# Design review: a nanobody against Pseudomonas McjB

The target is the Microcin J25-processing protein McjB C-terminal domain-containing protein from Pseudomonas.

Target sequence: MNRDELMNLFDPMQEAELECDGFSRVVASVLIEKGLKPTLMAGTLTIRDRSVQPHFWVTFDGWTIDYQVRRWLGNEPWIPHGVFHQSDTEAVYAGTEVAAYVIPTGIRTLMLMSTKDLISQSQG

Starting nanobody, numbered sequentially along the chain: EVQLVESGGGLVQPGRSLTLSCAASGFSVSTARLGWYRQAPGKQRELVAAIGRESLNYADSVKGRFTISRDNAKNSIYLQMNSLRPEDTALYYCAAIPRATDDVYWGQGTQVTVSS

Predicted starting complex, target first:
């Protein structure tokens, strides 16, 4: 899959209030369901003098998939977001692979519930 | 310790109504994502209705007939099931993802049987 295809899959998920491990677990699950071989990673993310640990992300086909960087490290333009090559950023990822598995669709739906959906569903 | 306890299942005739309850302990339902799931014999467990802090989701097969709701004072959620059909027969489970975790907790289930 190319970058645009990955972004189309995962950009909608950023409205969910998942923890970084939950977001990355759903990313890995979706790719595994498509017959692909992502790597789910856990470790430390460092950008300049800012860091977060534990942090979770996915690598696939040379891409880094991480929609949670700005949650922890800020919104400056040099902070990456979404789907990117690590080498094109100042981000330094250090970690190890952790187990990934397919999340049943009904559970994934519950995990992706957004607190921002209030207005669309409860205010008819 | 997180616990979920379902109640309210039973045998009912088609067209009748039933209310399921799920009492939660060990976390606050007001900030959790919670759902009702069901599993009919020989089928996979499926989401019926979900409620987040301020959001709702329903399976297409139950829209307009089932209503999920939350009572924060009783730390409970409910499933109001109206116009019940034989195909609603299943074991119904309450599930929760408490705030600040992505772990799913399950109750033991309550049986709903819709038969004439």
């Amino acid at each position: 899959m190319n970058r645009d295809e990955l972004m189309n899959l995962f950009d909608p998920m950023q409205e969910a209030e998942l923890e970084c491990d939950g977001f990355s677990r759903v990313v890995a699950s979706v790719l595994i369901e498509k017959g692909l071989k992502p790597t789910l990673m856990a470790g430390t993310l460092t950008i300049r003098d800012r860091s977060v640990q534990p942090h979770f992300w996915v690598t696939f086909d040379g891409w880094t998939i991480d929609y949670q960087v700005r949650r922890w490290l800020g919104n400056e333009p040099w902070i990456p977001h979404g789907v990117f090559h690590q080498s094109d950023t100042e981000a330094v990822y250090a970690g190890t692979e952790v187990a990934a598995y397919v999340i049943p669709t009904g559970i994934r739906t519950l995990m992706l519930m957004s607190t921002k959906d209030l207005i669309s569903q409860s205010q008819g | 310790e997180v616990q979920l306890v379902e109640s309210g299942g039973g045998l009912v005739q088609p067209g009748r109504s039933l209310t399921l309850s799920c009492a939660a302990s060990g976390f606050s339902v007001s900030t959790a994502r919670l759902g009702w799931y069901r599993q009919a014999p020989g089928k996979q467990r499926e989401l019926v209705a979900a409620i987040g802090r301020e959001s709702l989701n329903y399976a297409d097969s139950v829209k307009g007939r089932f209503t999920i709701s939350r009572d924060n004072a009783k730390n409970s959620i409910y499933l109001q099931m109206n116009s019940l059909r034989p195909e609603d027969t299943a074991l119904y489970y309450c599930a929760a993802i408490p705030r600040a975790t992505d772990d799913v907790y399950w109750g033991q289930g309550t049986q709903v049987t819709v038969s004439s």

All structures and binding effects here come from computation, not measurement.

## 1. R33K

Binder Arg33, in CDR1, lies against target Leu110, Met111 and Met113 and hydrogen-bonds to the Met111 backbone. Carrying R33K, the binder is predicted to bind far better than the start, and this design becomes the baseline.

Lys33 keeps those contacts, reaches target Thr115 and adds a hydrogen bond to the Ala16 backbone. Binder Arg53 also gains a backbone-to-backbone bond with target Ser114. Lysine's compact amine may fit among the backbone carbonyls better than arginine's broad guanidinium.

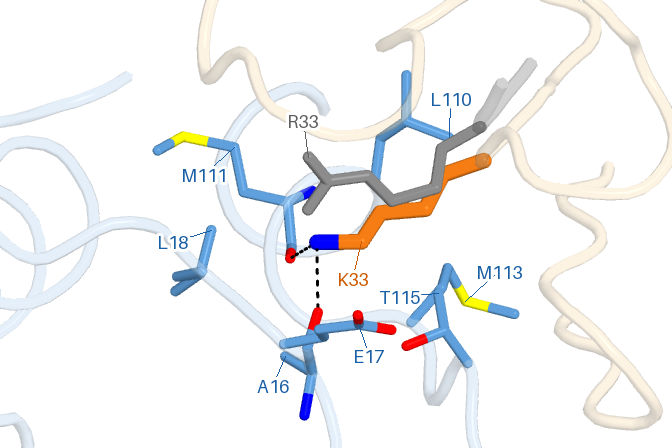
R33K, with the old side chain in gray, the new one in orange and target residues, including Ala16, Leu110 and Met111, in blue. Dashes in these pictures mark polar contacts in a single prediction; only those that persist from model to model count as bonds in the text.

## 2. E54Y

Binder Glu54, in CDR2, sits near the like charge of target Asp117. Predicted binding after E54Y is greatly reduced, and the baseline stays.

No reliable bound arrangement emerges. The edit removes a likely repulsion, so the ring's bulk may be the problem, but there are no contacts to confirm this.

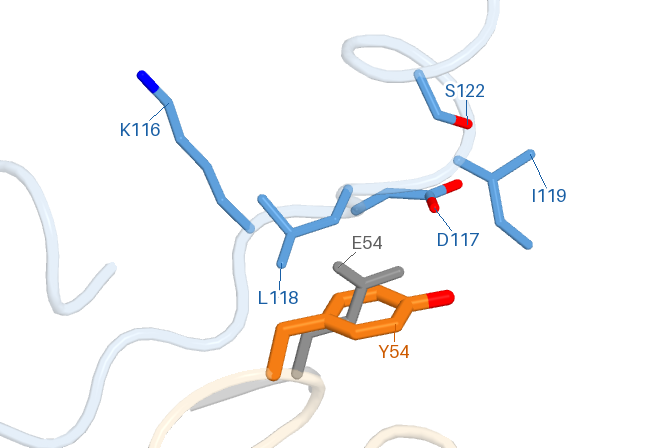
E54Y beside target Lys116, Asp117 and Leu118.

## 3. K33I

Binder Lys33 hydrogen-bonds to the backbones of target Ala16 and Met111. The computed effect of K33I is a large drop in target engagement relative to the baseline.

The variant cannot be placed with confidence. Isoleucine's branched side chain donates no hydrogen bond, which probably costs the binder an anchor.

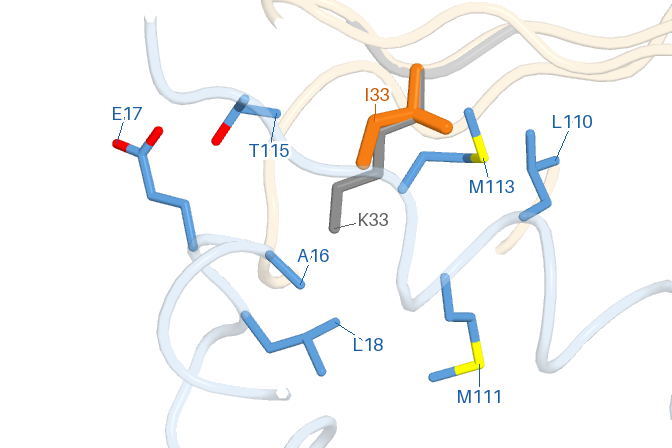
K33I overlaid on the baseline pose, near target Ala16, Leu110 and Met111.

## 4. I97L

Binder Ile97, in CDR3, rests on target Leu110 and Met111. The takeaway for I97L is that predicted binding deteriorates sharply, so Ile97 stays.

The complex has no dependable pose. Since both residues are hydrophobic and equal in size, this helical patch may be sensitive to where the side chain branches.

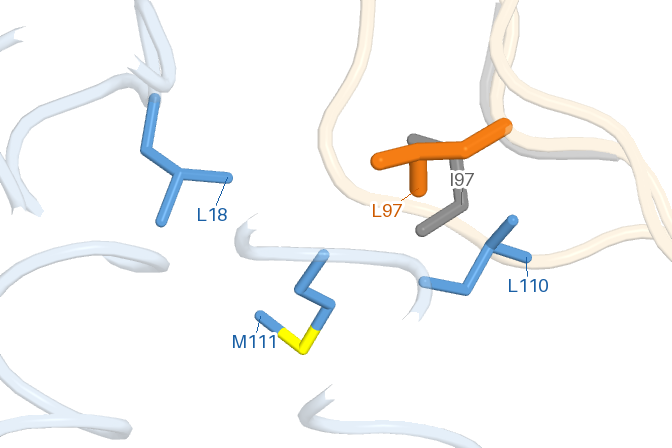
I97L with target Leu18, Leu110 and Met111.

## 5. V104Y

Binder Val104, in CDR3, touches target Ile107. The V104Y variant is expected to associate far less readily than the baseline.

Tyr104 keeps Ile107 and adds target Pro104, but the binder shifts. Its Lys33 loses target Met113 and Thr115, and its Arg53 loses the bond to Ser114. Making room for the ring seems to disturb more valuable contacts elsewhere.

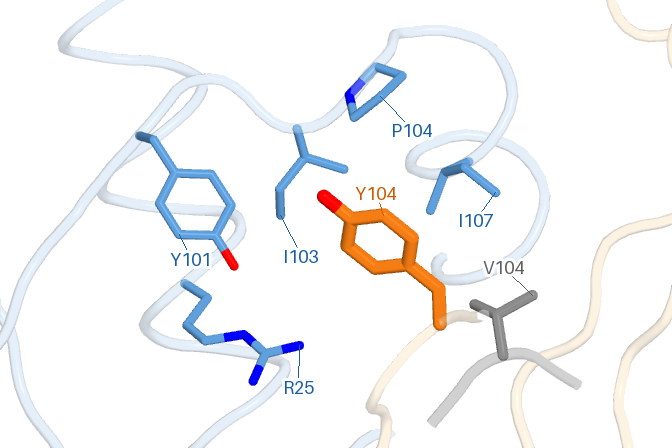
V104Y near target Pro104 and Ile107.

## 6. K33Y/R53Y

Binder Lys33 bonds to the target backbone at Ala16 and Met111, while Arg53, in CDR2, bonds to Ser114 and lies along Thr115, Lys116 and Asp117. Carrying K33Y/R53Y, the binder is impaired in predicted binding relative to the baseline.

It adopts a different pose. Tyr33 touches target Ile107, Leu110 and Met111 without the backbone bonds, and Tyr53 finds no consistent partner. The lost bonds may explain the decline, though neither edit is isolated.

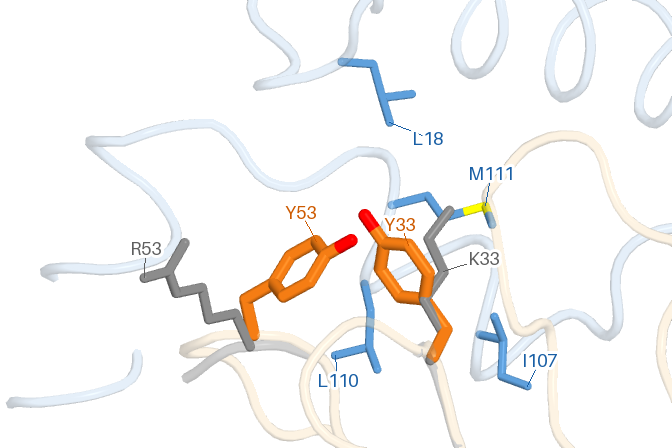
K33Y/R53Y, with the old binder overlaid on the new pose, near target Ile107, Leu110 and Met111.

## 7. N57I/D102Y

Binder Asn57, in CDR2, contacts target Met113, and Asp102, in CDR3, hydrogen-bonds to the backbones of target Glu19 and Gly22. Modelled binding after N57I/D102Y falls far below the baseline.

No convincing pose results. Losing the aspartate's backbone bonds is a plausible cause, but N57I may contribute.

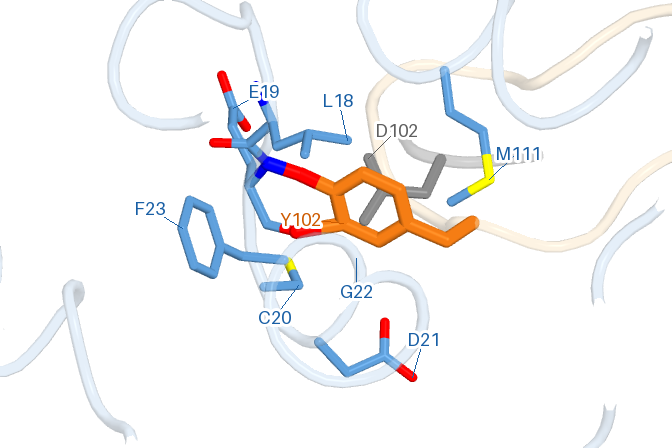
D102Y near target Glu19, Asp21 and Gly22.

## 8. K33L

Besides its backbone bonds, binder Lys33 runs along target Leu110, Met111, Met113 and Thr115. K33L is predicted to reduce target engagement greatly, and the baseline stands.

As with isoleucine, the binder has no clear placement. An aliphatic side chain alone appears insufficient here, wherever it branches.

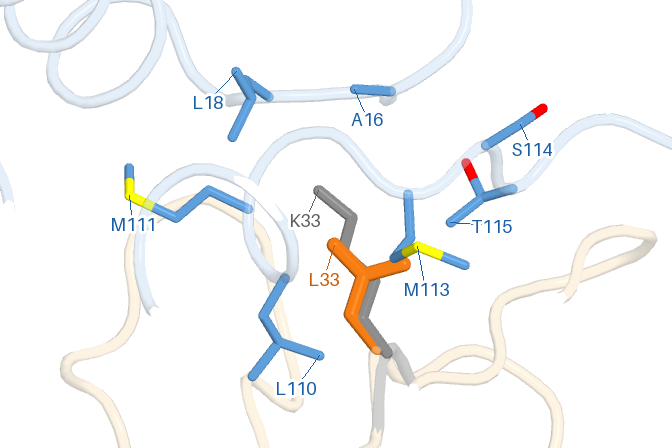
K33L superimposed on the baseline pose, with target Ala16, Met111 and Met113.

## 9. L56V

Binder Leu56, in CDR2, only grazes target Met113. With L56V, predicted binding holds about steady, and the edit is not carried forward.

Val56 is similarly marginal to Met113, suggesting that this side chain contributes little.

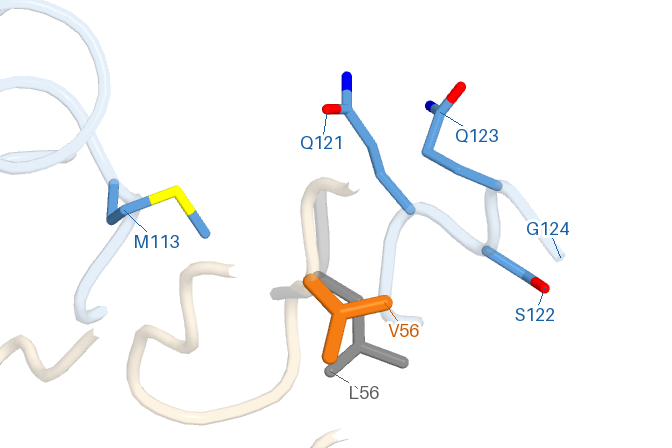
L56V with target Met113 and Gln121 to Gly124.

## 10. G35P/D102P

Binder Gly35, in CDR1, makes slight contact with target Leu110, while Asp102 holds the backbone of target Glu19 and Gly22. The G35P/D102P variant is computed to associate much less readily than the baseline.

Its bound position is unresolved. Proline could distort the strand at 35 and cannot reproduce the carboxylate's bonds at 102, so either edit could be responsible.

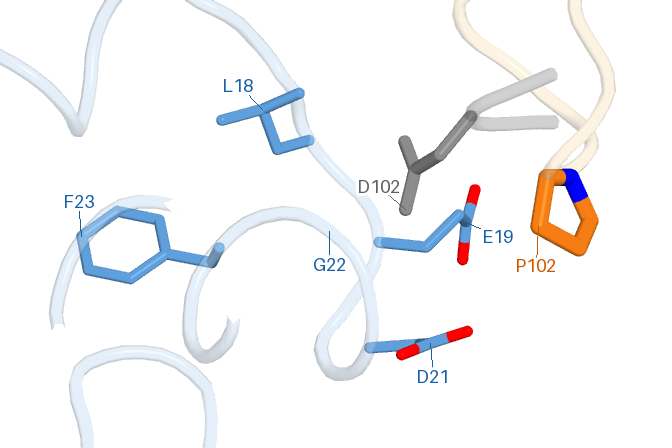
D102P overlaid on the baseline pose, near target Glu19, Asp21 and Gly22.

## 11. L56W/A100H

Binder Leu56 skims target Met113, and Ala100, in CDR3, scarcely reaches target Glu19. Carrying L56W/A100H, the binder is essentially unchanged in predicted binding, and neither edit is kept.

Trp56 makes no lasting contact, His100 remains peripheral, and binder Arg53 loses its contact with target Thr115. Both positions probably tolerate bulk because they lie at the rim of the interface.

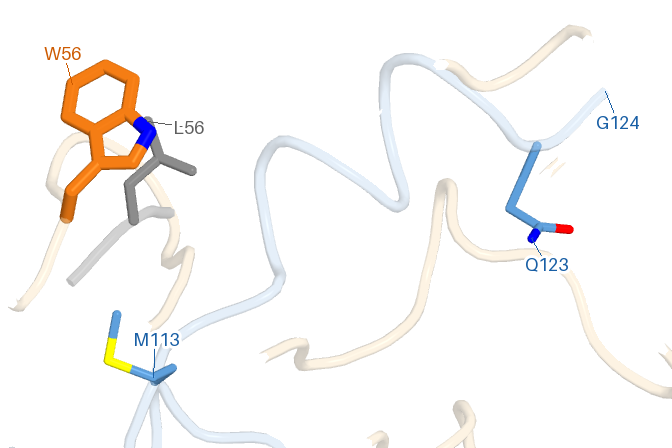
L56W with target Met113, Gln123 and Gly124.

## 12. E54A/A100G

Binder Glu54 is close to the negative charge of target Asp117, and Ala100 just brushes target Glu19. Predicted binding after E54A/A100G is improved, and both edits join R33K in the baseline.

Ala54 settles against target Asp117 and Leu118, while binder Arg53 loses its Asp117 contact. Gly100 still hardly meets Glu19. Relieving repulsion without tyrosine's bulk would fit both this design and E54Y, although added loop flexibility from Gly100 could also matter.

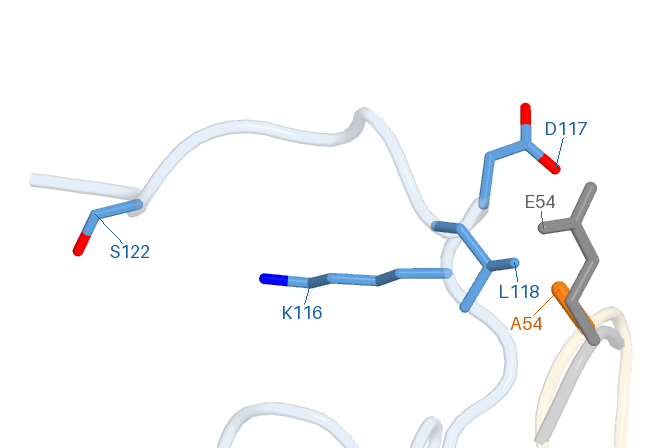
E54A beside target Asp117 and Leu118.

## 13. D102R

Binder Asp102 bonds to the backbones of target Glu19 and Gly22, despite the nearby like charge of Asp21. The modelled effect of D102R is reduced engagement relative to the baseline.

Arg102 forms a salt bridge with Asp21 but gives up the backbone bonds, while binder Asn57 gains contact with target Thr109. Those bonds appear to be worth more than the matched charges.

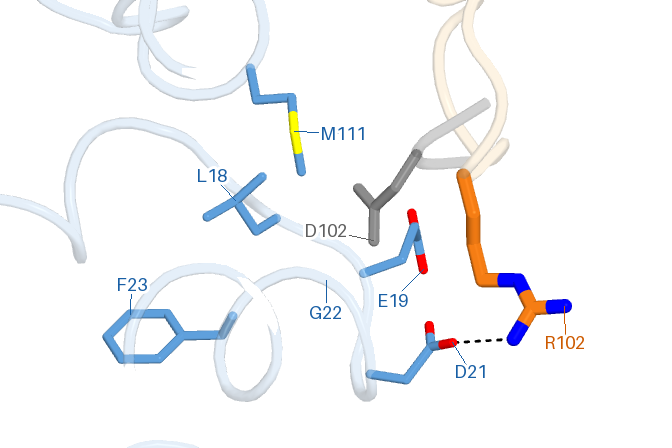
D102R near target Glu19, Asp21 and Gly22.

## 14. L34H/D102Y

Binder Leu34, in CDR1, has only a glancing contact with target Leu110, and Asp102 engages target Glu19 and Gly22. With L34H/D102Y, predicted binding deteriorates greatly, so the baseline stays.

His34 remains marginal to the interface. Tyr102 lies over target Cys20, Asp21 and Gly22 and hydrogen-bonds to Asp21, but the original backbone bonds are gone. That loss may hurt, as may a polar residue at 34, which usually faces the nanobody core.

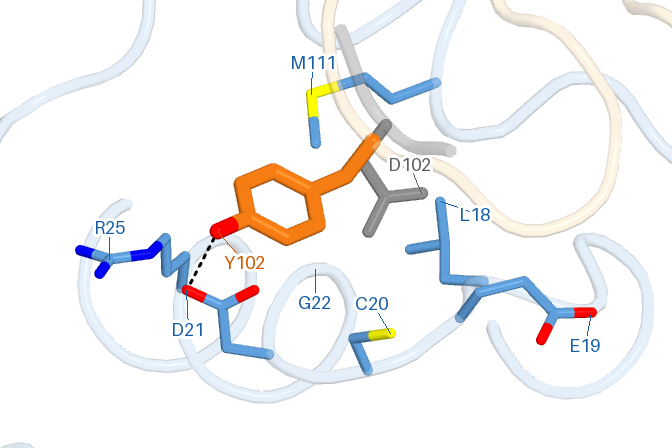
D102Y with target Cys20, Asp21 and Gly22.

## 15. G52Y

Binder Gly52, in CDR2, makes minimal contact with target Met113 and Ser114. The G52Y variant is predicted to associate more readily than the baseline and replaces it.

Tyr52 lies against both residues and hydrogen-bonds to target Glu17, while binder Ala54 loses contact with Asp117. The ring probably fills unused space, with its hydroxyl reaching a neighboring target loop.

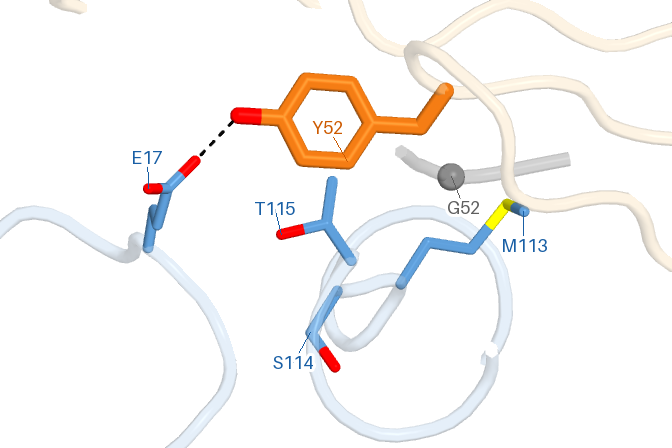
G52Y with target Glu17, Met113 and Ser114.

## 16. K33L

In the current baseline, binder Lys33 touches target Leu110 and Met111 and bonds to the Met111 backbone. Carrying K33L, this binder is severely impaired in predicted binding.

Again there is no trustworthy pose. The edits at 52, 54 and 100 apparently cannot compensate for losing the lysine.

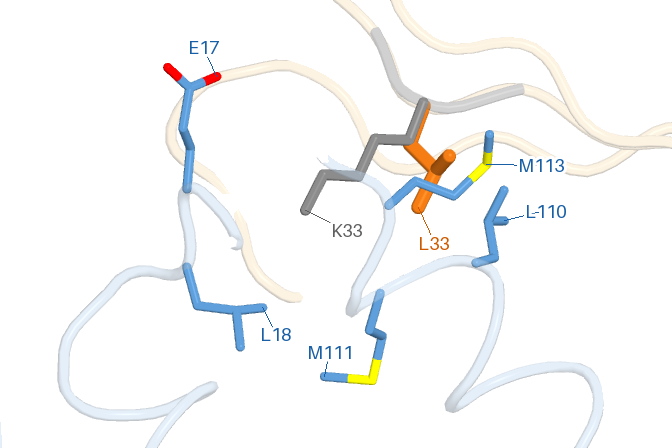
K33L laid onto the baseline pose, near target Leu110, Met111 and Met113.

## 17. N57H

Binder Asn57 now only brushes target Thr109 and Met113. Computed binding after N57H is about unchanged, and the baseline keeps Asn57.

His57 makes fuller contact with both residues. The contacts do not explain why this brings no gain.

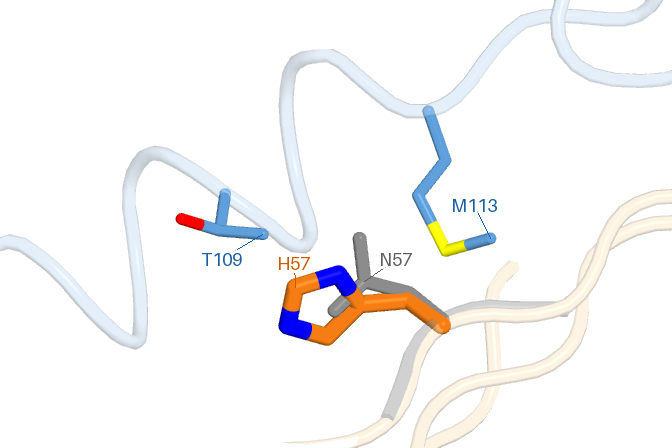
N57H with target Thr109 and Met113.

## 18. S55L

Binder Ser55, in CDR2, hydrogen-bonds to the backbone of target Ser114. S55L is predicted to leave target engagement far below the baseline.

Leu55 loses that bond but touches target Met113, Ser114, Asp117 and Leu118. Binder Lys33 gains bonds to the Glu17 and Met113 backbones, and Tyr52 reaches target Thr115. A small polar residue may suit this spot better, though the contacts do not fully explain so large a drop.

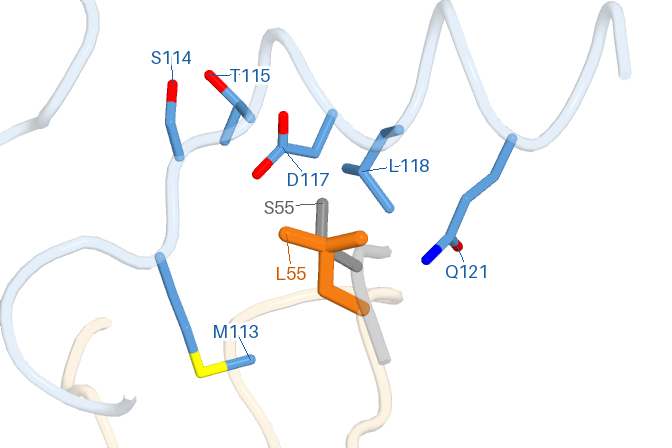
S55L among target Met113, Ser114, Asp117 and Leu118.

## The best design and what the target wants

The best design is number 15, which carries R33K/G52Y/E54A/A100G. It is predicted to bind far better than the start, with moderate confidence in the modelled interface.

Final sequence: EVQLVESGGGLVQPGRSLTLSCAASGFSVSTAKLGWYRQAPGKQRELVAAIYRASLNYADSVKGRFTISRDNAKNSIYLQMNSLRPEDTALYYCAAIPRGTDDVYWGQGTQVTVSS

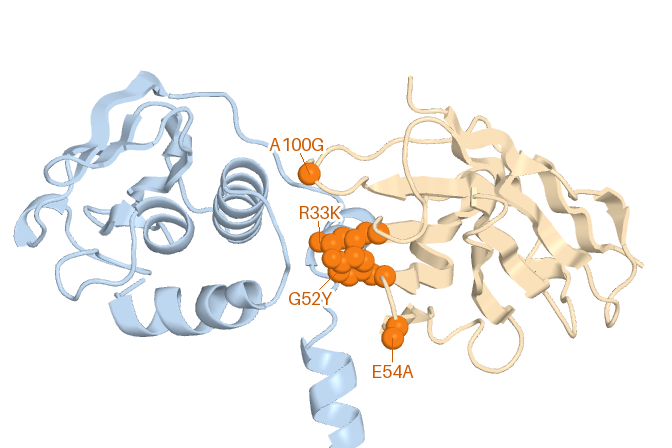
The final complex, with the target in pale blue, the binder in pale orange and the side chains that differ from the start as orange spheres.

The predictions favor hydrophobic cover for the target helix from Gly106 to Met111. Binder Ile97 supplies part of it, and even leucine is a poor substitute. Framework Tyr37, Leu47 and Trp106 also contact this helix, but no design tests them.

Around that patch, the predictions favor binder side chains that hydrogen-bond to the target backbone: Lys33 to Met111, Ser55 to Ser114, and Asp102 to Glu19 and Gly22. Every design that replaces one of these fares worse, even when it gains packing or a salt bridge.

Tyrosine is favored at binder position 52. A small neutral residue looks suitable at 54, although alanine is tested only alongside Gly100. Position 56 is tolerant, and histidine appears neutral at 57 and 100. The predictions argue against tyrosine at 54 or 104, aliphatic residues at 33, leucine at 55, and the paired prolines at 35 and 102.